A minibinder against a bacterial GIY-YIG nuclease family protein

The starting design was an 87-residue minibinder that lay against its target, a bacterial GIY-YIG nuclease family protein, mainly through one strand and one helix. Every structure and binding outcome described here was computed, and none was measured.

Target sequence: MNQFPKNVIENLKNYVYIYSDPITEKMFYVGKGKGNRVFDHLKDKKECEKVTYLNELLEKGLQPKIEILIHGF

Starting sequence: NPPLRVPLKLRGINEGDSFEEQAEKVLEQPRRRIILRFRRGKRVTEVTIHISKDYLKSPKNREKARKLILSFIQAAEEEGMTLEVLN

The binder's third strand paired with a target strand, Thr48 and His50 making backbone hydrogen bonds to target Ile66 and Ile68, while Val47 and Ile49 added nonpolar packing. Alongside it, the third helix laid Leu68, Ser71, Phe72 and Ala75 against the target's stretch from Pro5 to Leu12. Each new design was made from the best so far, called the parent, and judged against it.

The first design put methionine in place of Leu68, which touched target Asn11, Leu12 and His71, and valine in place of Ser71, which touched target Asn7 and Val8. The pair was predicted to be harmful. Valine kept serine's partners, but methionine lost target His71, and the helix also let go of target Pro5 and its hydrogen bond to Gly72. Despite gains along the strands, the helix probably sat less well.

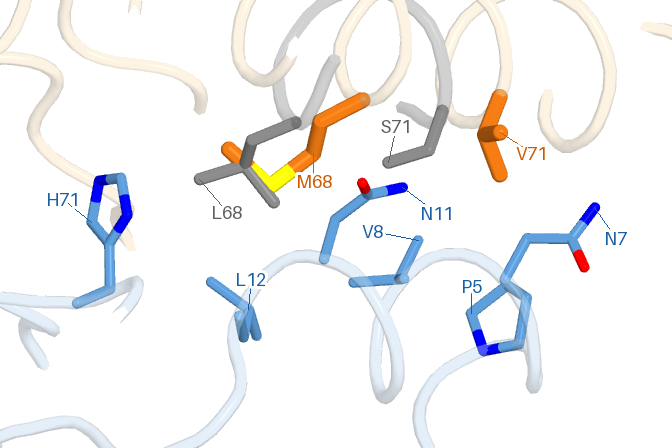
Methionine in place of Leu68 and valine in place of Ser71 near target Asn7, Val8, Asn11, Leu12 and His71, with old side chains gray, new ones orange and target residues blue. Each close-up shows one of several predicted models, with close polar atoms joined by dashes; the description keeps to bonds found in a majority of the models.

Valine in place of Ile35 and lysine in place of Glu84 altered two strand positions with no steady hold on the target. These changes were predicted to be helpful, and the design became the parent. Neither new residue reached the target, though binder His50 gained a backbone hydrogen bond to target His71 and binder Thr48 stopped touching target Glu67. Any benefit was presumably indirect.

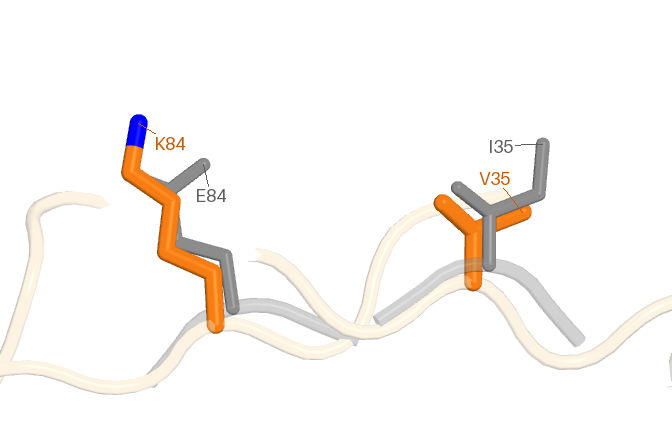
Valine in place of Ile35 and lysine in place of Glu84, with no target residue close enough to draw.

Next came methionine in place of Glu46, which grazed target Ile66 from the third strand, and glutamate in place of Ser71, which rested on target Asn7 and Val8. This was predicted to be very harmful, and the binder could no longer be placed reliably. A larger, charged residue may have fitted poorly between the helices, but neither change was tested alone.

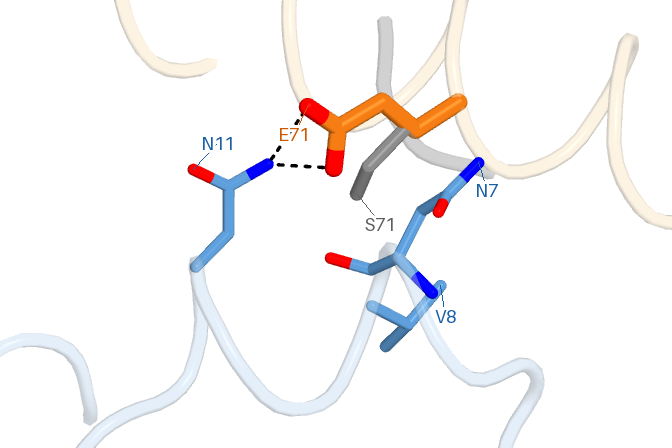
Glutamate in place of Ser71, beside target Asn7, Val8 and Asn11.

Another design had alanine in place of Arg43, a strand residue without a steady partner, and asparagine in place of Tyr55, which leaned on target His71 from the second helix. It was predicted to be harmless but no improvement, so the parent stayed. Asparagine lost that contact, while binder His50 settled against target Glu67. The tyrosine ring appeared dispensable.

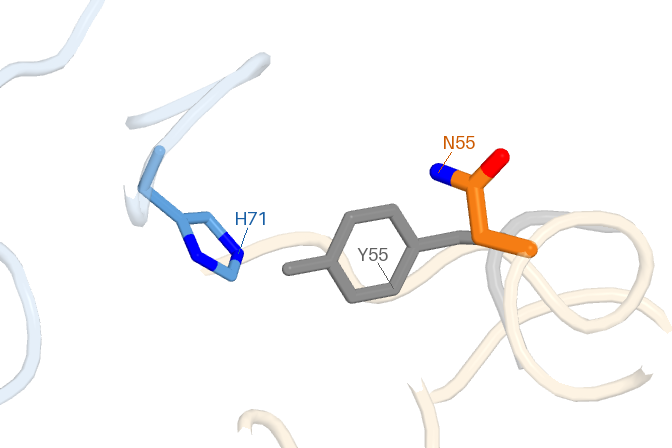
Asparagine in place of Tyr55, with target His71.

Threonine in place of Ile51 changed a third-strand residue that only brushed target His71. The change was predicted to be very harmful, leaving no trustworthy bound arrangement. So faint a contact did not explain this; the isoleucine may instead have supported the binder's own fold.

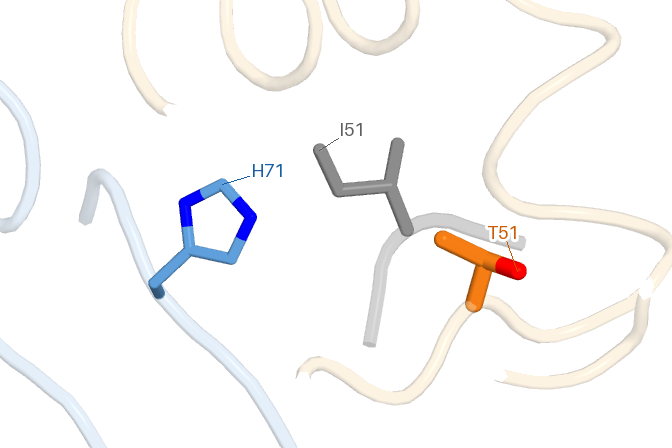
Threonine in place of Ile51, with target His71.

Leucine in place of Tyr55 was combined with tyrosine in place of Leu68. Both old residues touched target His71, and Leu68 also met target Asn11 and Leu12. The combination was predicted to be harmful. Leu55 made no steady contact, and Tyr68 hydrogen-bonded to target Asn11 and His71 but lost Leu12. Binder Ser71 traded target Asn7 and Val8 for a hydrogen bond to Asn11, and binder Lys64 released target Gly72. The new polar bonds apparently did not repay the lost packing.

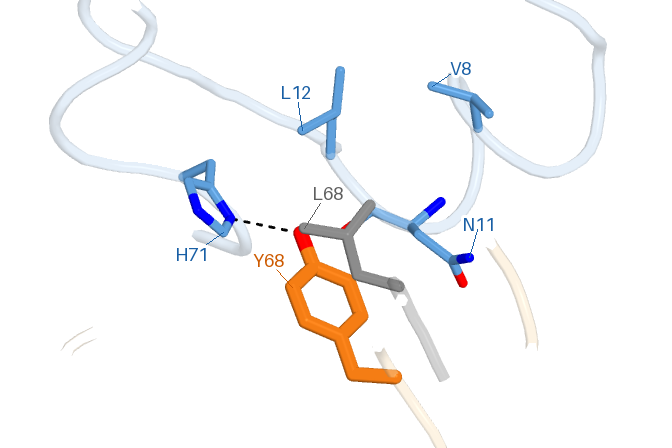
Tyrosine in place of Leu68, among target Val8, Asn11, Leu12 and His71.

Methionine in place of Glu46, at the edge of target Ile66, returned with alanine in place of Glu79, a third-helix residue lying on target Pro5. Together they were predicted to be harmful. Methionine still only grazed its neighbor, while alanine fell short of the proline, a plausible cause. Since this design kept a defined position, Glu71 became the likelier culprit in the earlier pairing with Met46.

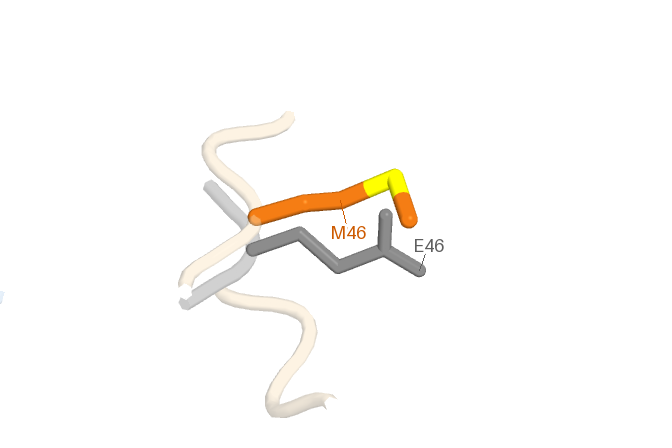
Methionine in place of Glu46, with no target residue near enough to show.

In the pairing strand, phenylalanine went in place of Thr48, whose backbone bonded to target Ile66 and Ile68, and aspartate in place of Ile49, which lay against target Ile68. The result was predicted to be very harmful, and no dependable complex emerged. Aspartate favors strands poorly and is costly to bury against isoleucine, though the bulky phenylalanine may have contributed.

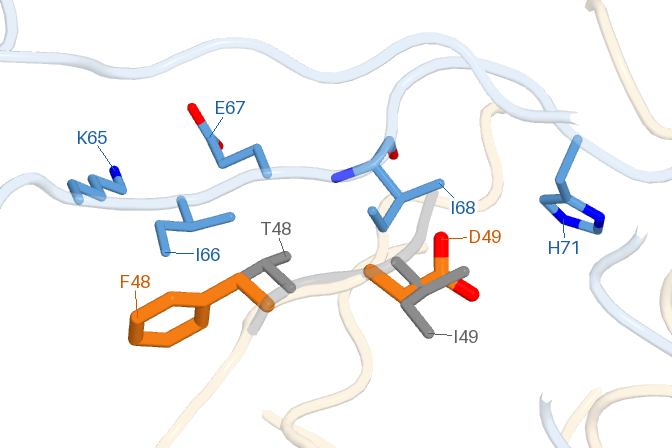
Phenylalanine in place of Thr48 and aspartate in place of Ile49, opposite target Ile66, Glu67 and Ile68.

Serine in place of Arg5, in the first strand, and lysine in place of Glu77, in the third helix, replaced residues lacking steady target contacts. They were predicted to be helpful and were both carried forward. Neither engaged the target, and binder Val47 lost its contact with target Phe4, so the interface offered no clear explanation.

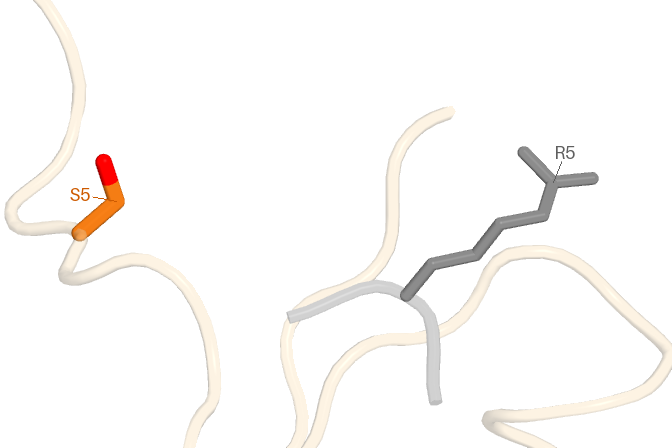
Serine in place of Arg5, with the old binder laid onto the new pose and no target residue in range.

The next design put phenylalanine in place of Leu68, which met target Asn11, Leu12 and His71, and glutamine in place of Glu79, which met target Pro5. It was predicted to be very harmful, with the binder's placement left uncertain. A rigid ring may have suited the leucine's site badly, although glutamine's share was not separated.

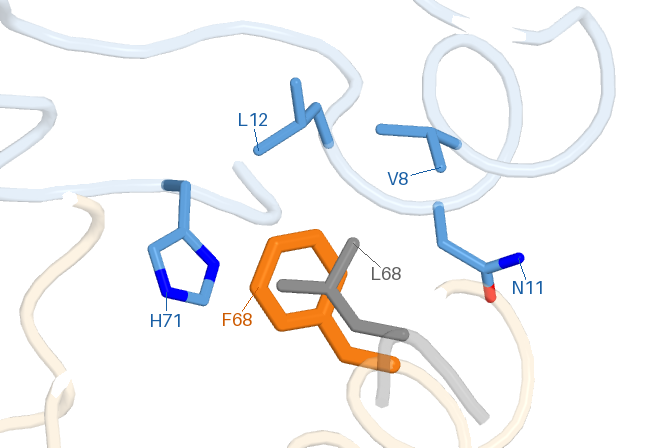
Phenylalanine in place of Leu68, among target Val8, Asn11, Leu12 and His71.

Proline in place of Leu68 then altered the same contact with target Asn11, Leu12 and His71, this time alone. It too was predicted to be very harmful and gave no credible docking. Proline lacks the backbone hydrogen that a helix needs, so it probably distorted the helix as well as removing leucine's packing.

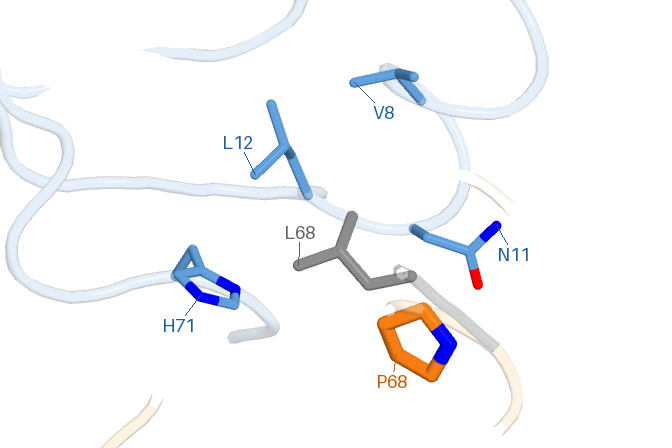
Proline in place of Leu68, with target Val8, Asn11, Leu12 and His71.

Lysine in place of Glu79 reversed the charge of a residue resting on target Pro5. This was predicted to be harmless, without a gain, and the parent was retained. Lysine touched the same proline, suggesting that reach mattered more here than charge.

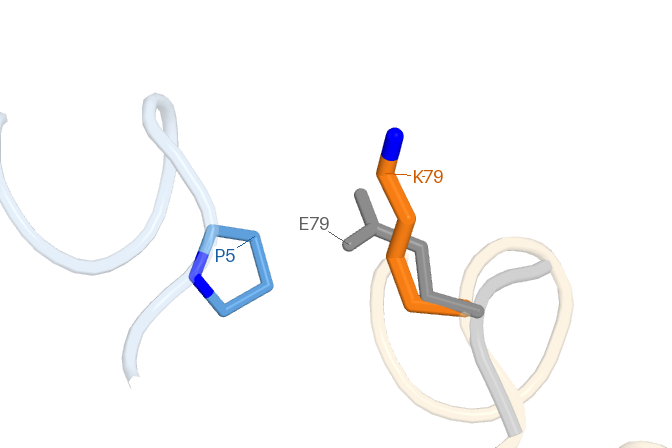
Lysine in place of Glu79, next to target Pro5.

Glutamate in place of Pro7 changed a first-strand residue with no steady target partner. It was predicted to be very helpful, and this design became the parent. The glutamate made no steady contact either, but binder Leu4, Arg43 and His50 gained packing against target Met1, Gln63 and Glu67, respectively. Binder Phe38 left target Phe4, and His50 left target Leu69. Removing a proline may have let the binder's sheet form more regularly and settle differently on the target.

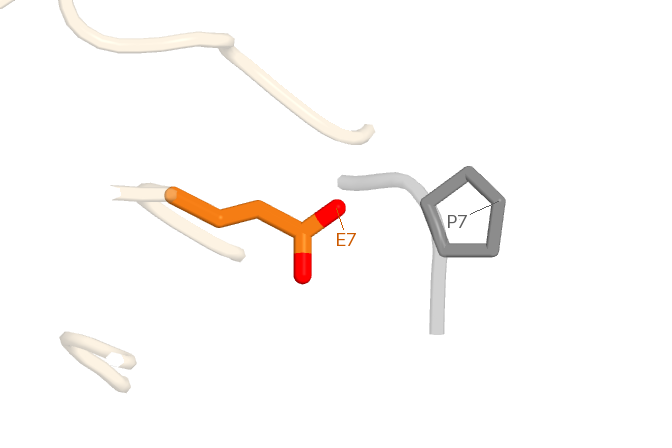
Glutamate in place of Pro7, with the old binder laid onto the new pose and no target residue close enough to draw.

Serine in place of His50, which bonded to target Glu67, Ile68 and His71, came with histidine in place of Phe72, which covered target Val8. The pair was predicted to be harmful. Serine kept the bonds to target Glu67 and Ile68 and exchanged His71 for a backbone bond to Ile70, while binder Leu4 lost target Met1. The new histidine still touched the valine, but a polar ring was perhaps a poorer match for it.

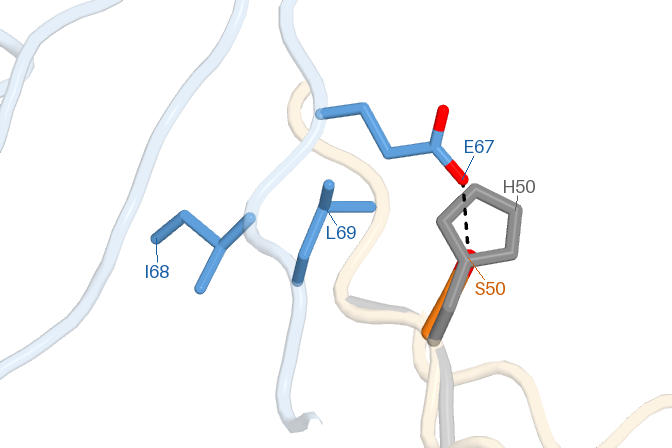
Serine in place of His50, opposite target Glu67, Ile68 and Leu69.

Tyrosine went in place of Phe38, which touched target Asn2, Gln3 and Phe39 from the second strand, and arginine in place of Lys67, a helix residue skimming target Asn11. The changes were predicted to be harmless but were not kept. Arginine remained peripheral, and tyrosine preserved the ring's contacts while adding a hydrogen bond to the backbone of target Gln3. Losses elsewhere, at target Met1, Asn2 and His71, may have offset that bond.

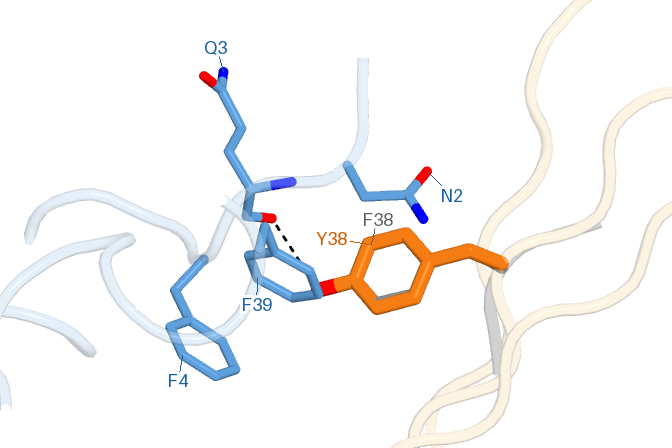
Tyrosine in place of Phe38, near target Asn2, Gln3, Phe4 and Phe39.

Valine in place of Leu36 shortened a second-strand residue touching target Phe4, and isoleucine in place of Val44 enlarged a third-strand residue just reaching target Gln63. This was predicted to be harmless, and the parent stood. Isoleucine stayed marginal, and binder Leu68 lost target His71. Valine no longer reached target Phe4, but binder Phe72 now did, possibly compensating.

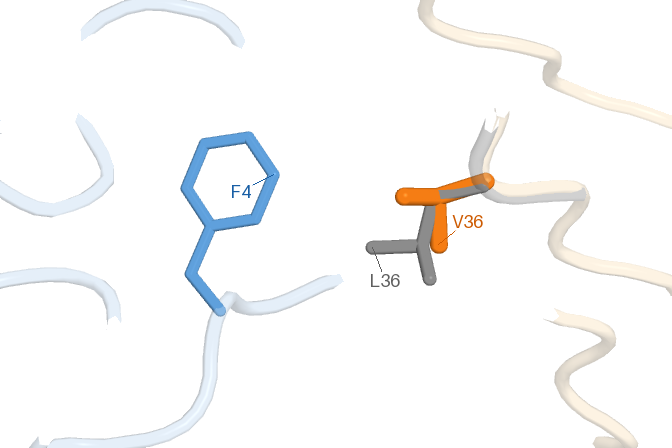
Valine in place of Leu36, with target Phe4.

Isoleucine in place of Leu4, a loop residue on target Met1, accompanied valine in place of His50, the partner of target Glu67, Ile68 and His71. The design was predicted to be harmless and did not displace the parent. Isoleucine kept its contact. Valine held the backbone pairing with target Ile68 and touched Leu69, losing Glu67 and His71, while binder Tyr55 gained hydrogen bonds to target His71. The backbone at binder position 50 seemed to matter more than its side chain.

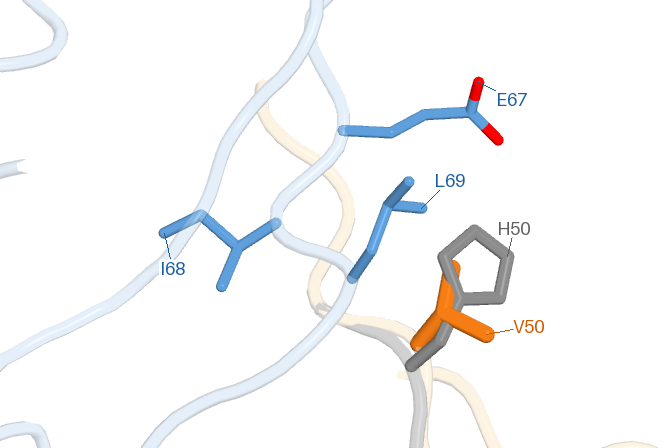
Valine in place of His50, opposite target Glu67, Ile68 and Leu69.

Isoleucine in place of Arg40, a second-strand residue in faint contact with target Met1, was paired with lysine in place of Phe72, which rested on target Val8 from the third helix. These changes were predicted to be very harmful, and the binder had no reliable position on the target. A charged side chain probably suited the nonpolar valine badly, in keeping with the milder setback when histidine stood there, though a contribution from the isoleucine could not be excluded.

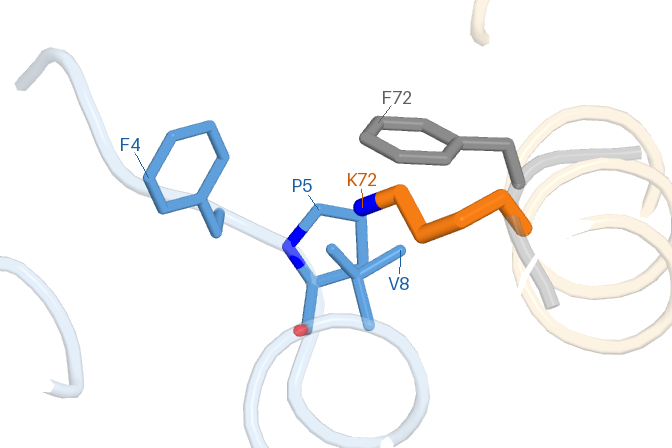
Lysine in place of Phe72, near target Phe4, Pro5 and Val8, with the variant laid onto the parent's pose.

The best design overall was the one that introduced glutamate in place of Pro7, having inherited Val35, Lys84, Ser5 and Lys77. Together these changes were predicted to be very helpful relative to the start, and the interface was modelled with confidence.

Final sequence: NPPLSVELKLRGINEGDSFEEQAEKVLEQPRRRIVLRFRRGKRVTEVTIHISKDYLKSPKNREKARKLILSFIQAAKEEGMTLKVLN

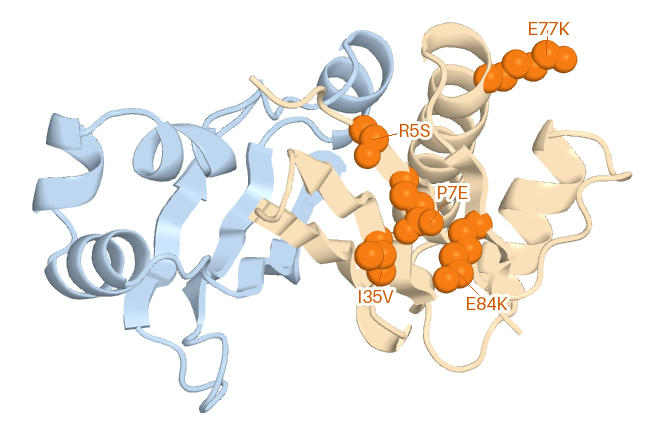
The final complex, with the target pale blue, the binder pale orange and side chains that differ from the start as orange spheres.

For this target, the predictions favored a binder strand paired through the backbone at positions 48 and 50, with nonpolar Val47 and Ile49 covering the patch formed by target Phe39, Ile66 and Ile68. They also favored isoleucine at binder position 51 and accepted either phenylalanine or tyrosine at 38. On the binder's helix they favored leucine at 68, a small serine at 71, a nonpolar ring at 72 and a side chain at 79 long enough to reach target Pro5, although most of these preferences came from paired changes.

Designs with a charge at binder position 49, 71 or 72, threonine at 51, or an aromatic ring or proline at 68 fared poorly, and extra hydrogen bonds were no guarantee of improvement. Every predicted gain came from positions without steady target contact, above all the removal of a strand proline. The predictions thus favored preserving the strand pairing and nonpolar packing while refining the fold behind them.